Interviewer: The target is a head-tail joining protein from Alphaproteobacteria, possibly one domain of it: MSAFSRAVDAAFRNVDIASDAIYQVGGAGLQTNVRVILSSPDRVAQFSSGRFVVDSVGLEVRVADAPELAVDDMFIIGTDTYVVIGAPERDSQRLVWSAEVKLAV

The starting binder is a nanobody, numbered sequentially along its chain: QVQLVESGGGLVQPGRSLRLSCAASGYISDVNQRAWYRQAPGKQRELVASIGSSGRANYADSVKGRFTISRDNGKNTVYLQMNSLKPEDTAVYYCNVPNTPYWGQGTQVTVSS

Predicted starting complex, target first:
Amino acid sequence: MSAFSRAVDAAFRNVDIASDAIYQVGGAGLQTNVRVILSSPDRVAQFSSGRFVVDSVGLEVRVADAPELAVDDMFIIGTDTYVVIGAPERDSQRLVWSAEVKLAV
Amino acid sequence: QVQLVESGGGLVQPGRSLRLSCAASGYISDVNQRAWYRQAPGKQRELVASIGSSGRANYADSVKGRFTISRDNGKNTVYLQMNSLKPEDTAVYYCNVPNTPYWGQGTQVTVSS
Repeated sequence: MSAFSRAVDAAFRNVDIASDAIYQVGGAGLQTNVRVILSSPDRVAQFSSGRFVVDSVGLEVRVADAPELAVDDMFIIGTDTYVVIGAPERDSQRLVWSAEVKLAV
Repeated sequence: QVQLVESGGGLVQPGRSLRLSCAASGYISDVNQRAWYRQAPGKQRELVASIGSSGRANYADSVKGRFTISRDNGKNTVYLQMNSLKPEDTAVYYCNVPNTPYWGQGTQVTVSS
């Protein structure tokens, strides 16, 4: 186990950094408990003739906890349900998924 | 408030087809999943198929290759095309917005000779 792997695991155990979530593949069926790290949600900036929507957030989850993470997968954090809306990307060490998610409920 | 209304169920012979519809009224987030479940008497409700906003579909193994889920976002409606129906497909079919309390009333599908 590398120092990077230990640092990643420590971040996901940290109650100030990571949150408990329920991971649900495809938004229905099997649910598992995982730890996730959320970025701060952005505000929707809307102007009269166009829009800039910033209600998406960044989410990180360890690859081992969601090995087949994909668009339309869901994370339930407290009372909020987030949906993966873009193709997830792994870090160079293939330890952590980074995904764009959007609040659905 | 979201209301879901299923239609298209009925009695059919084995090997025939049915198409179920689920129309939604009220607000659903533009990033949503839609799902079909079924429950036969004395059994637990089971997932049949789901489809996300991207159009990605998932199926239970028992229906793969026979059933197709699709959606028409303009009509806020999802469909379940059920081909090559078998007696074991007999159940009440429910539509649902996953991870919400929104369920339809159910539509009966009976496959019997």

Where is the site?

Designer: It covers target strand residues including Gln24, Val71, Asp72, Met74, Val83 and Lys102, and loop residues Gly26 to Ala28, Ile85, Ala104 and Val105. All structures and outcomes here are predictions and may not reflect real binding. Each trial alters the parent, the best binder so far. The starting design has no reliable pose.

Interviewer: What does glutamine in place of Ser54, in CDR2, do?

Designer: Computed binding is about unchanged, so the parent stays. The longer side chain reaches target Val71, without evident benefit.

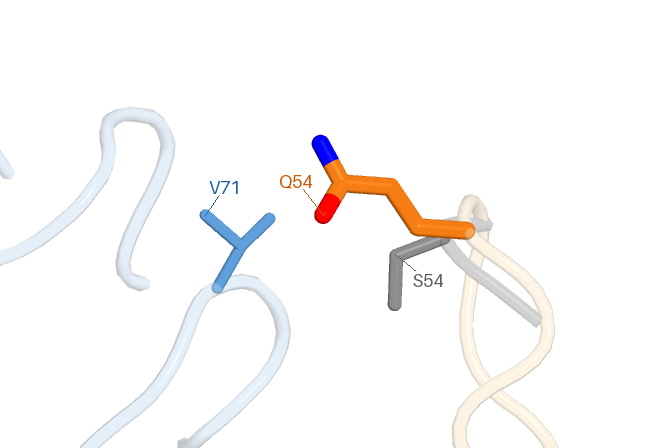
Glutamine in place of Ser54 near target Val71, the old binder overlaid on the new pose, with old side chains gray, new ones orange and target residues blue. Dashes in these pictures mark polar contacts in a single prediction; the text follows the consensus of the predictions, so the two can differ.

Interviewer: And leucine in place of Ile28, in CDR1, with tyrosine in place of Ser53, in CDR2?

Designer: The pair scores above the parent and replaces it. Where placement was uncertain, Leu28 now rests against target Val105, while Tyr53 lies on target Ile85 and makes a backbone hydrogen bond with target Asp72. Both plausibly cover hydrophobic surface, but their contributions aren't separated.

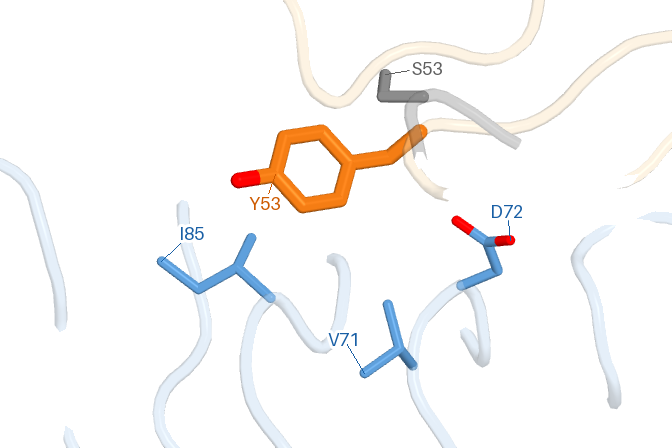
Tyrosine in place of Ser53, with target Val71, Asp72 and Ile85.

Interviewer: How about valine in place of Arg56, in CDR2?

Designer: The calculation has no real preference, and arginine stays. It only grazes target Val71 and Asp72, and valine makes no lasting contact, so little seems to be at stake.

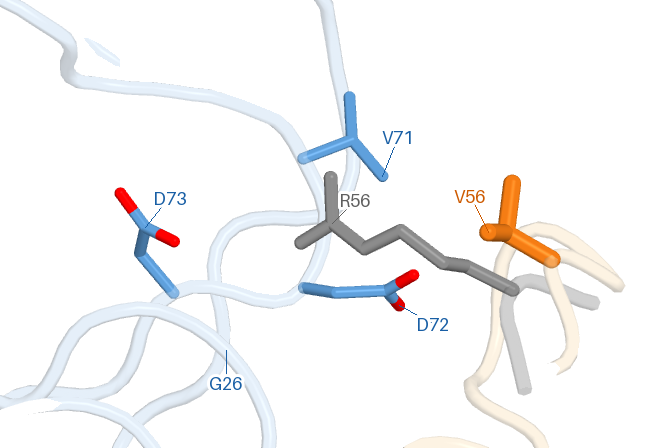
Valine in place of Arg56, with target Val71, Asp72 and Asp73.

Interviewer: Asparagine in place of Gln33, in CDR1?

Designer: Predicted binding is weaker. Gln33 hydrogen-bonds to the backbone of target Gly26, whereas the variant has no dependable pose. Asparagine offers the same amide on a side chain one carbon shorter, so reach may matter.

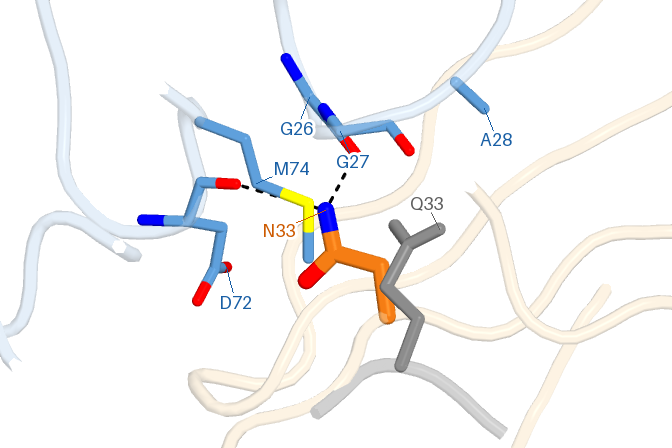
Asparagine in place of Gln33, with target Gly26, Gly27 and Asp72.

Interviewer: What about isoleucine in place of Pro98, in CDR3?

Designer: Computed binding goes up sharply, and this becomes the parent. Proline has no consistent contact, but isoleucine fits against target Gly27, Ala28 and Met74, a surface suited to a nonpolar side chain. The binder's Gln33 also gains hydrogen bonds to the backbone of target Gly27 and Asp72, so the benefit may extend across loops.

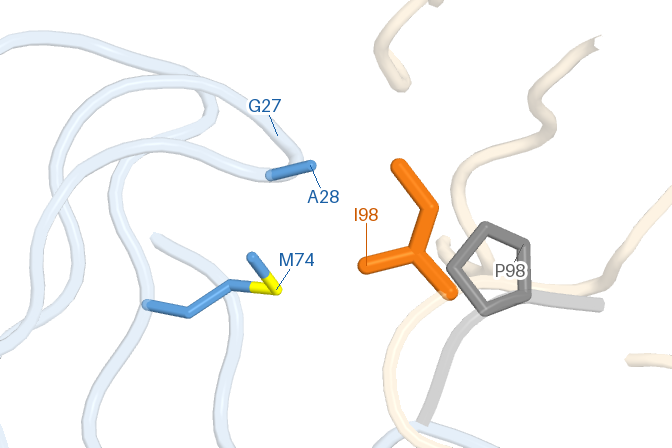
Isoleucine in place of Pro98, with target Gly27, Ala28 and Met74.

Interviewer: Suppose we put threonine in place of both Val31, in CDR1, and Ile98.

Designer: That is strongly disfavored by the calculation. In the parent, Val31 sits against target Lys102 and Ala104, and Ile98 covers the patch around target Met74. With threonines, the pose becomes uncertain. Burying a hydroxyl without a partner is costly, which could apply at either position.

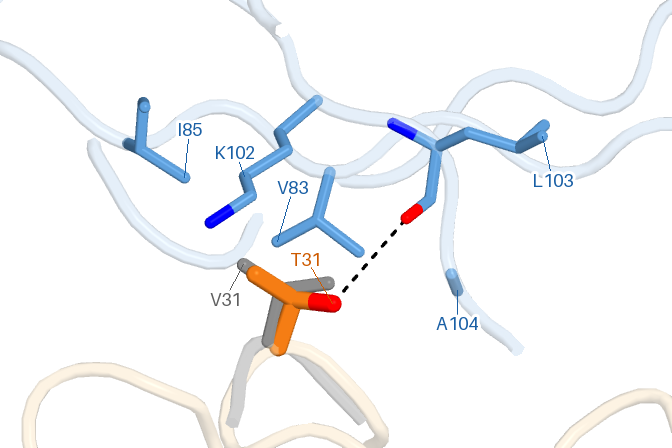
Threonine in place of Val31, with target Val83, Lys102 and Ala104.

Interviewer: And going back, with isoleucine in place of Leu28 and serine in place of Tyr53?

Designer: It scores far below the parent. Leu28 has no stable contact in this parent, and isoleucine merely brushes target Val105. Ser53 hydrogen-bonds to target Asp72 but gives up the tyrosine's contact with target Ile85. Losing the ring is the likelier cause, though both positions change.

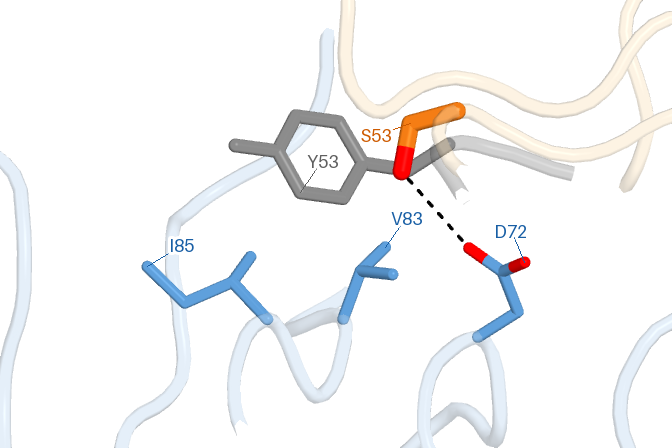
Serine in place of Tyr53, with target Asp72, Val83 and Ile85.

Interviewer: Then phenylalanine in place of Tyr53, with serine in place of Thr100, in CDR3?

Designer: Predicted binding holds about level, and the parent stays. Phenylalanine keeps the backbone bond and lies against target Val71, Asp72, Val83 and Ile85, suggesting the tyrosine hydroxyl is dispensable. Either residue at binder position 100 only skims target Val105. In CDR1, Ser29 gains contacts while Asn32 loses its hold on target Ala104 and Val105.

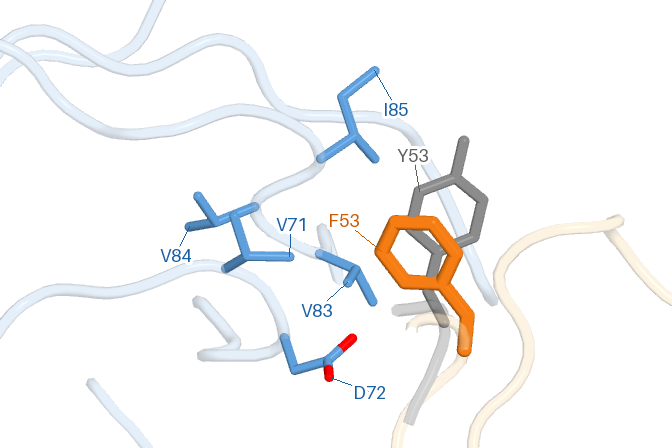
Phenylalanine in place of Tyr53, with target Val71, Asp72, Val83 and Ile85.

Interviewer: What happens with valine in place of Tyr53?

Designer: Computed binding goes down. The backbone bond with target Asp72 survives, but the packing against target Ile85 disappears. Being hydrophobic apparently isn't enough without the reach of a ring.

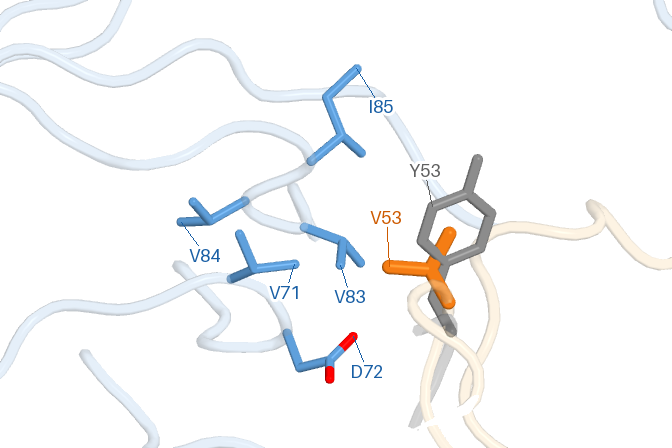
Valine in place of Tyr53, with target Asp72, Val83 and Ile85.

Interviewer: Glutamate in place of Tyr53, together with glycine in place of Ile98?

Designer: Predicted binding is much weaker. Glu53 forms a salt bridge with target Lys102, but the tyrosine's contacts vanish, and glycine has no side chain to cover target Met74. The pose shifts, bringing framework Tyr37 and Leu47 onto target Gly29. One charge pair seems a poor exchange for two hydrophobic anchors.

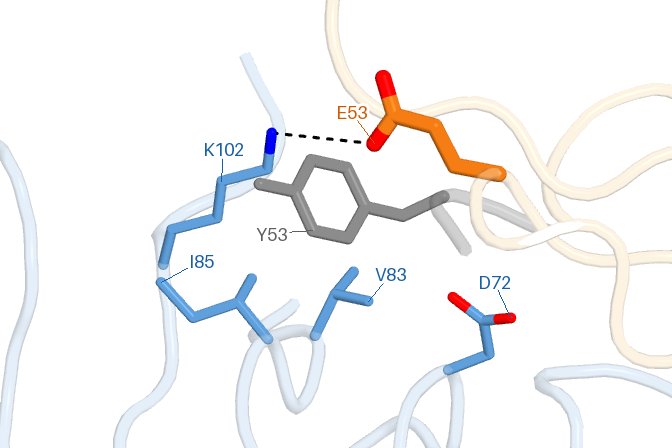
Glutamate in place of Tyr53, with target Asp72, Ile85 and Lys102.

Interviewer: How does leucine in place of Asn58, in CDR2, fare?

Designer: It scores below the parent. Asparagine lightly touches target Gly26, and leucine adds only a faint contact with target Val25. The binder's Asn32 loses its contacts, but that also happens in the phenylalanine trial without a net cost, so the contacts don't clearly explain this.

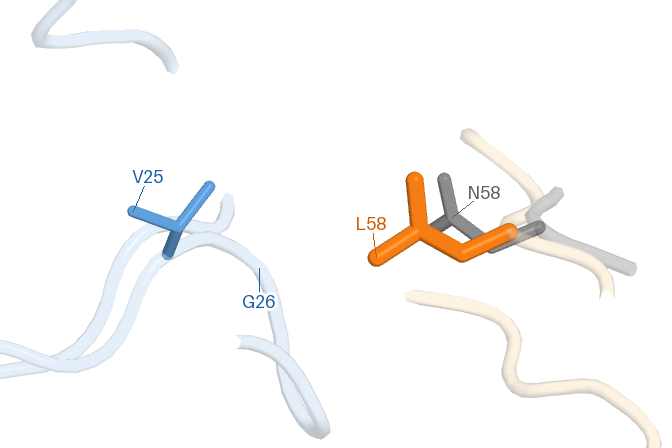
Leucine in place of Asn58, with target Val25 and Gly26.

Interviewer: And aspartate in place of both Asn32 and Gly52, in CDR2?

Designer: The calculation strongly disfavors it, and no reliable pose emerges. In the parent, Asn32 lies against target Ala104 and Val105, hydrogen-bonding to the latter's backbone, while Gly52 grazes target Asp72. Aspartate lacks the amide's hydrogen-bond donor at the first position and could repel target Asp72 at the second.

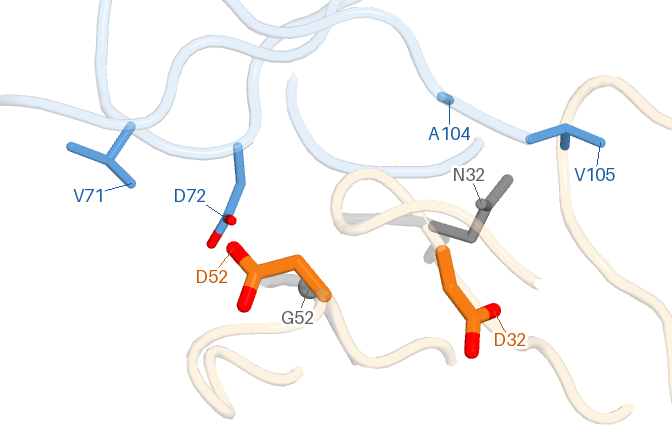
Aspartate in place of Asn32 and Gly52, overlaid on the parent's pose, with target Asp72, Ala104 and Val105.

Interviewer: What of phenylalanine in place of Asn32, with histidine in place of Tyr53?

Designer: Computed binding falls steeply, again with no trustworthy pose. Phenylalanine's side chain can't hydrogen-bond to target Val105, and histidine is smaller and more polar than the ring that covers target Ile85. Either could be responsible.

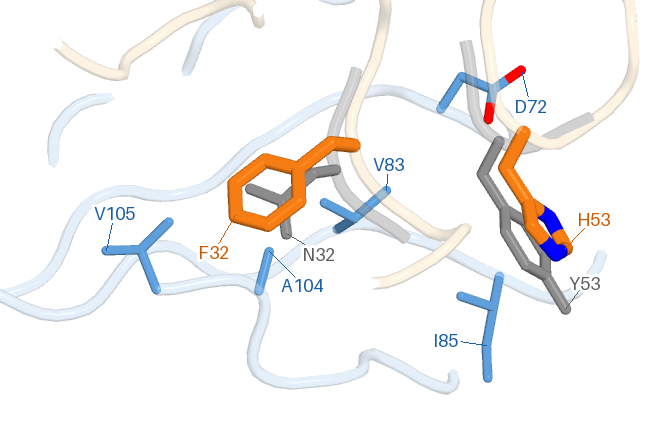
Phenylalanine in place of Asn32 and histidine in place of Tyr53, with target Asp72, Ile85, Ala104 and Val105.

Interviewer: Phenylalanine in place of Tyr53, with valine in place of Asn99, in CDR3?

Designer: This pair is disfavored. Phe53 keeps the main tyrosine contacts. Val99 trades a hydrogen bond with target Gln24 for packing against target Met74, Ile76 and Thr81, and the binder's Asn32 disengages. Since Phe53 appears tolerated earlier, I suspect the valine.

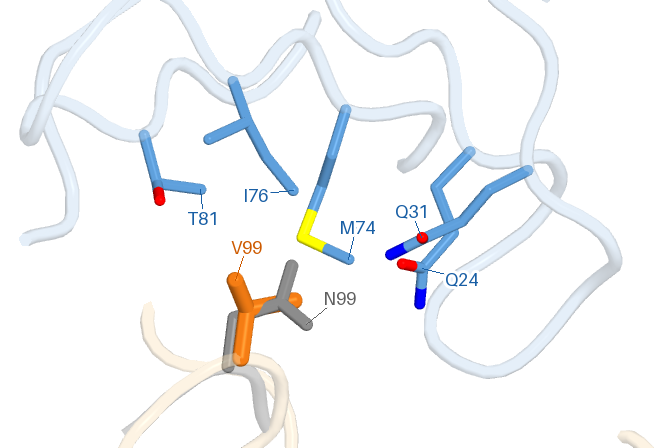
Valine in place of Asn99, with target Gln24, Met74, Ile76 and Thr81.

Interviewer: And asparagine in place of Gly52, with aspartate in place of Ser54?

Designer: The variant scores well below the parent and can't be placed with confidence. Gly52 sits beside target Asp72, and Ser54 hydrogen-bonds to it through both backbone and side chain. Replacing that hydroxyl with a carboxylate probably sets like charges together, though the asparagine may contribute.

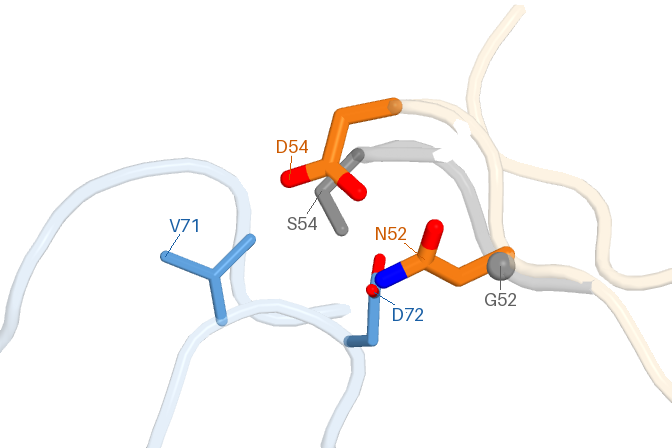
Asparagine in place of Gly52 and aspartate in place of Ser54, overlaid on the parent's pose, with target Val71 and Asp72.

Interviewer: What about leucine in place of both Gly52 and Asn58?

Designer: Predicted binding is much stronger, and both substitutions are carried forward. Where glycine hardly reaches target Asp72, Leu52 nestles against it and target Gly26, apparently filling a gap without adding charge. The binder's Tyr53 gains contact with target Val71. Leu58 only brushes target Gly26 and Gly27 and is disfavored alone, so Leu52 is the likelier source, although it is never tried alone.

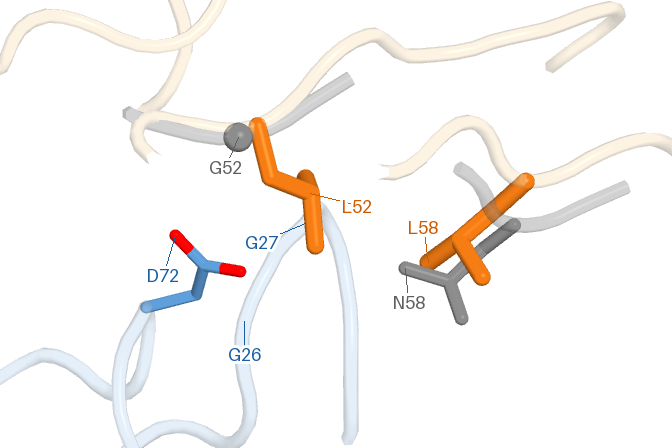
Leucine in place of Gly52 and Asn58, with target Gly26, Gly27 and Asp72.

Interviewer: Now glycine in place of Leu52, with alanine in place of Tyr53?

Designer: Computed binding drops a long way. Both small residues merely graze target Asp72, giving up the packing on target Gly26, Val71, Val83 and Ile85. The binder's Arg56 finds a salt bridge with target Asp73, which apparently can't compensate.

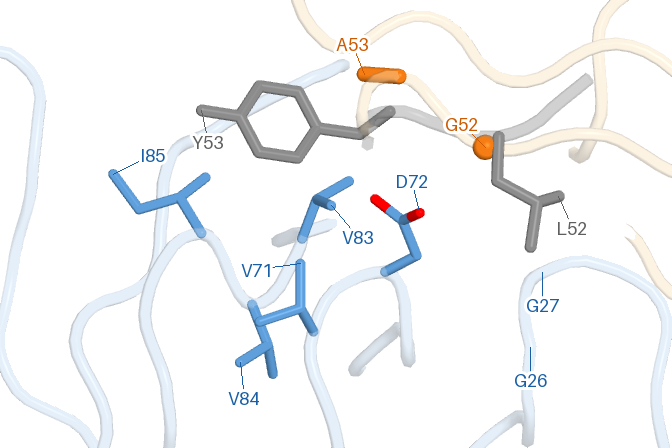
Glycine in place of Leu52 and alanine in place of Tyr53, with target Gly26, Val71, Asp72 and Ile85.

Interviewer: And valine in place of Tyr53 on this parent?

Designer: It scores far below. Valine keeps the backbone bond and touches target Val83, but loses target Val71 and Ile85. As the only substitution, it supports the need for a large side chain here.

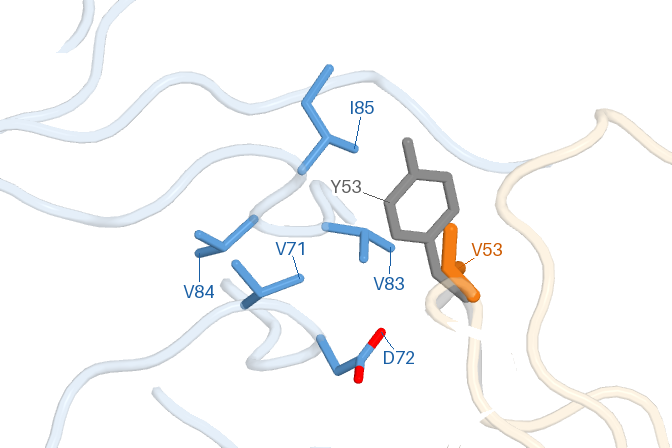
Valine in place of Tyr53, with target Val71, Val83 and Ile85.

Interviewer: Isoleucine in place of Gln33, with phenylalanine in place of Asn99?

Designer: Predicted binding is far weaker. Ile33 still meets target Met74 but can't make glutamine's hydrogen bonds to the target backbone. Phe99 spreads over target Gln24, Met74, Ile76 and Thr81, forfeiting the bond to Gln24, and the binder's Asn32 disengages too. Added hydrophobic contact doesn't seem to replace these polar links.

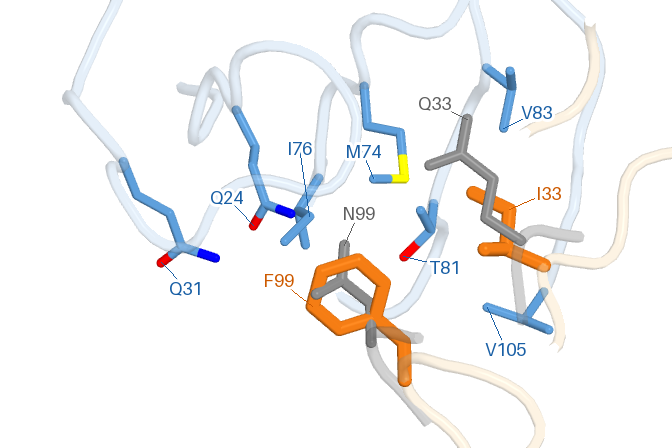
Isoleucine in place of Gln33 and phenylalanine in place of Asn99, with target Gln24, Met74, Ile76 and Thr81.

Interviewer: Which design is best overall?

Designer: The one carrying Leu28, Leu52, Tyr53, Leu58 and Ile98. It scores far above the start, with a confidently predicted interface.

Its sequence is: QVQLVESGGGLVQPGRSLRLSCAASGYLSDVNQRAWYRQAPGKQRELVASILYSGRALYADSVKGRFTISRDNGKNTVYLQMNSLKPEDTAVYYCNVINTPYWGQGTQVTVSS

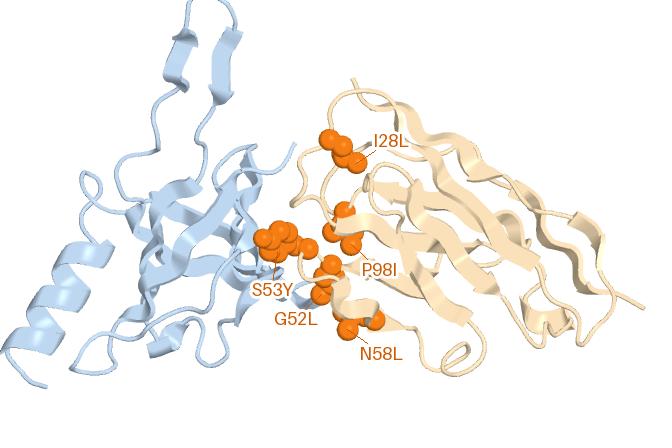
The final complex, target pale blue and binder pale orange, with side chains that differ from the start as orange spheres.

Interviewer: What does this target want from a binder?

Designer: The predictions favor hydrophobic anchors with polar links between them. On the binder, that means tyrosine or probably phenylalanine at 53 over target Val71, Val83 and Ile85, isoleucine at 98 against target Gly27, and probably leucine at 52. Gln33 needs the length to bond with the target backbone. With less certainty, they favor keeping Ser54 beside target Asp72, Asn99 beside target Gln24, and Val31 and Asn32 against the target's C-terminal end, where the binder's Asp30 also pairs with target Lys102.

They disfavor shrinking the ring at 53 and, judging from paired substitutions, placing acids near target Asp72, making the anchors polar, or trading the amides at 33 and 99 for hydrophobic groups.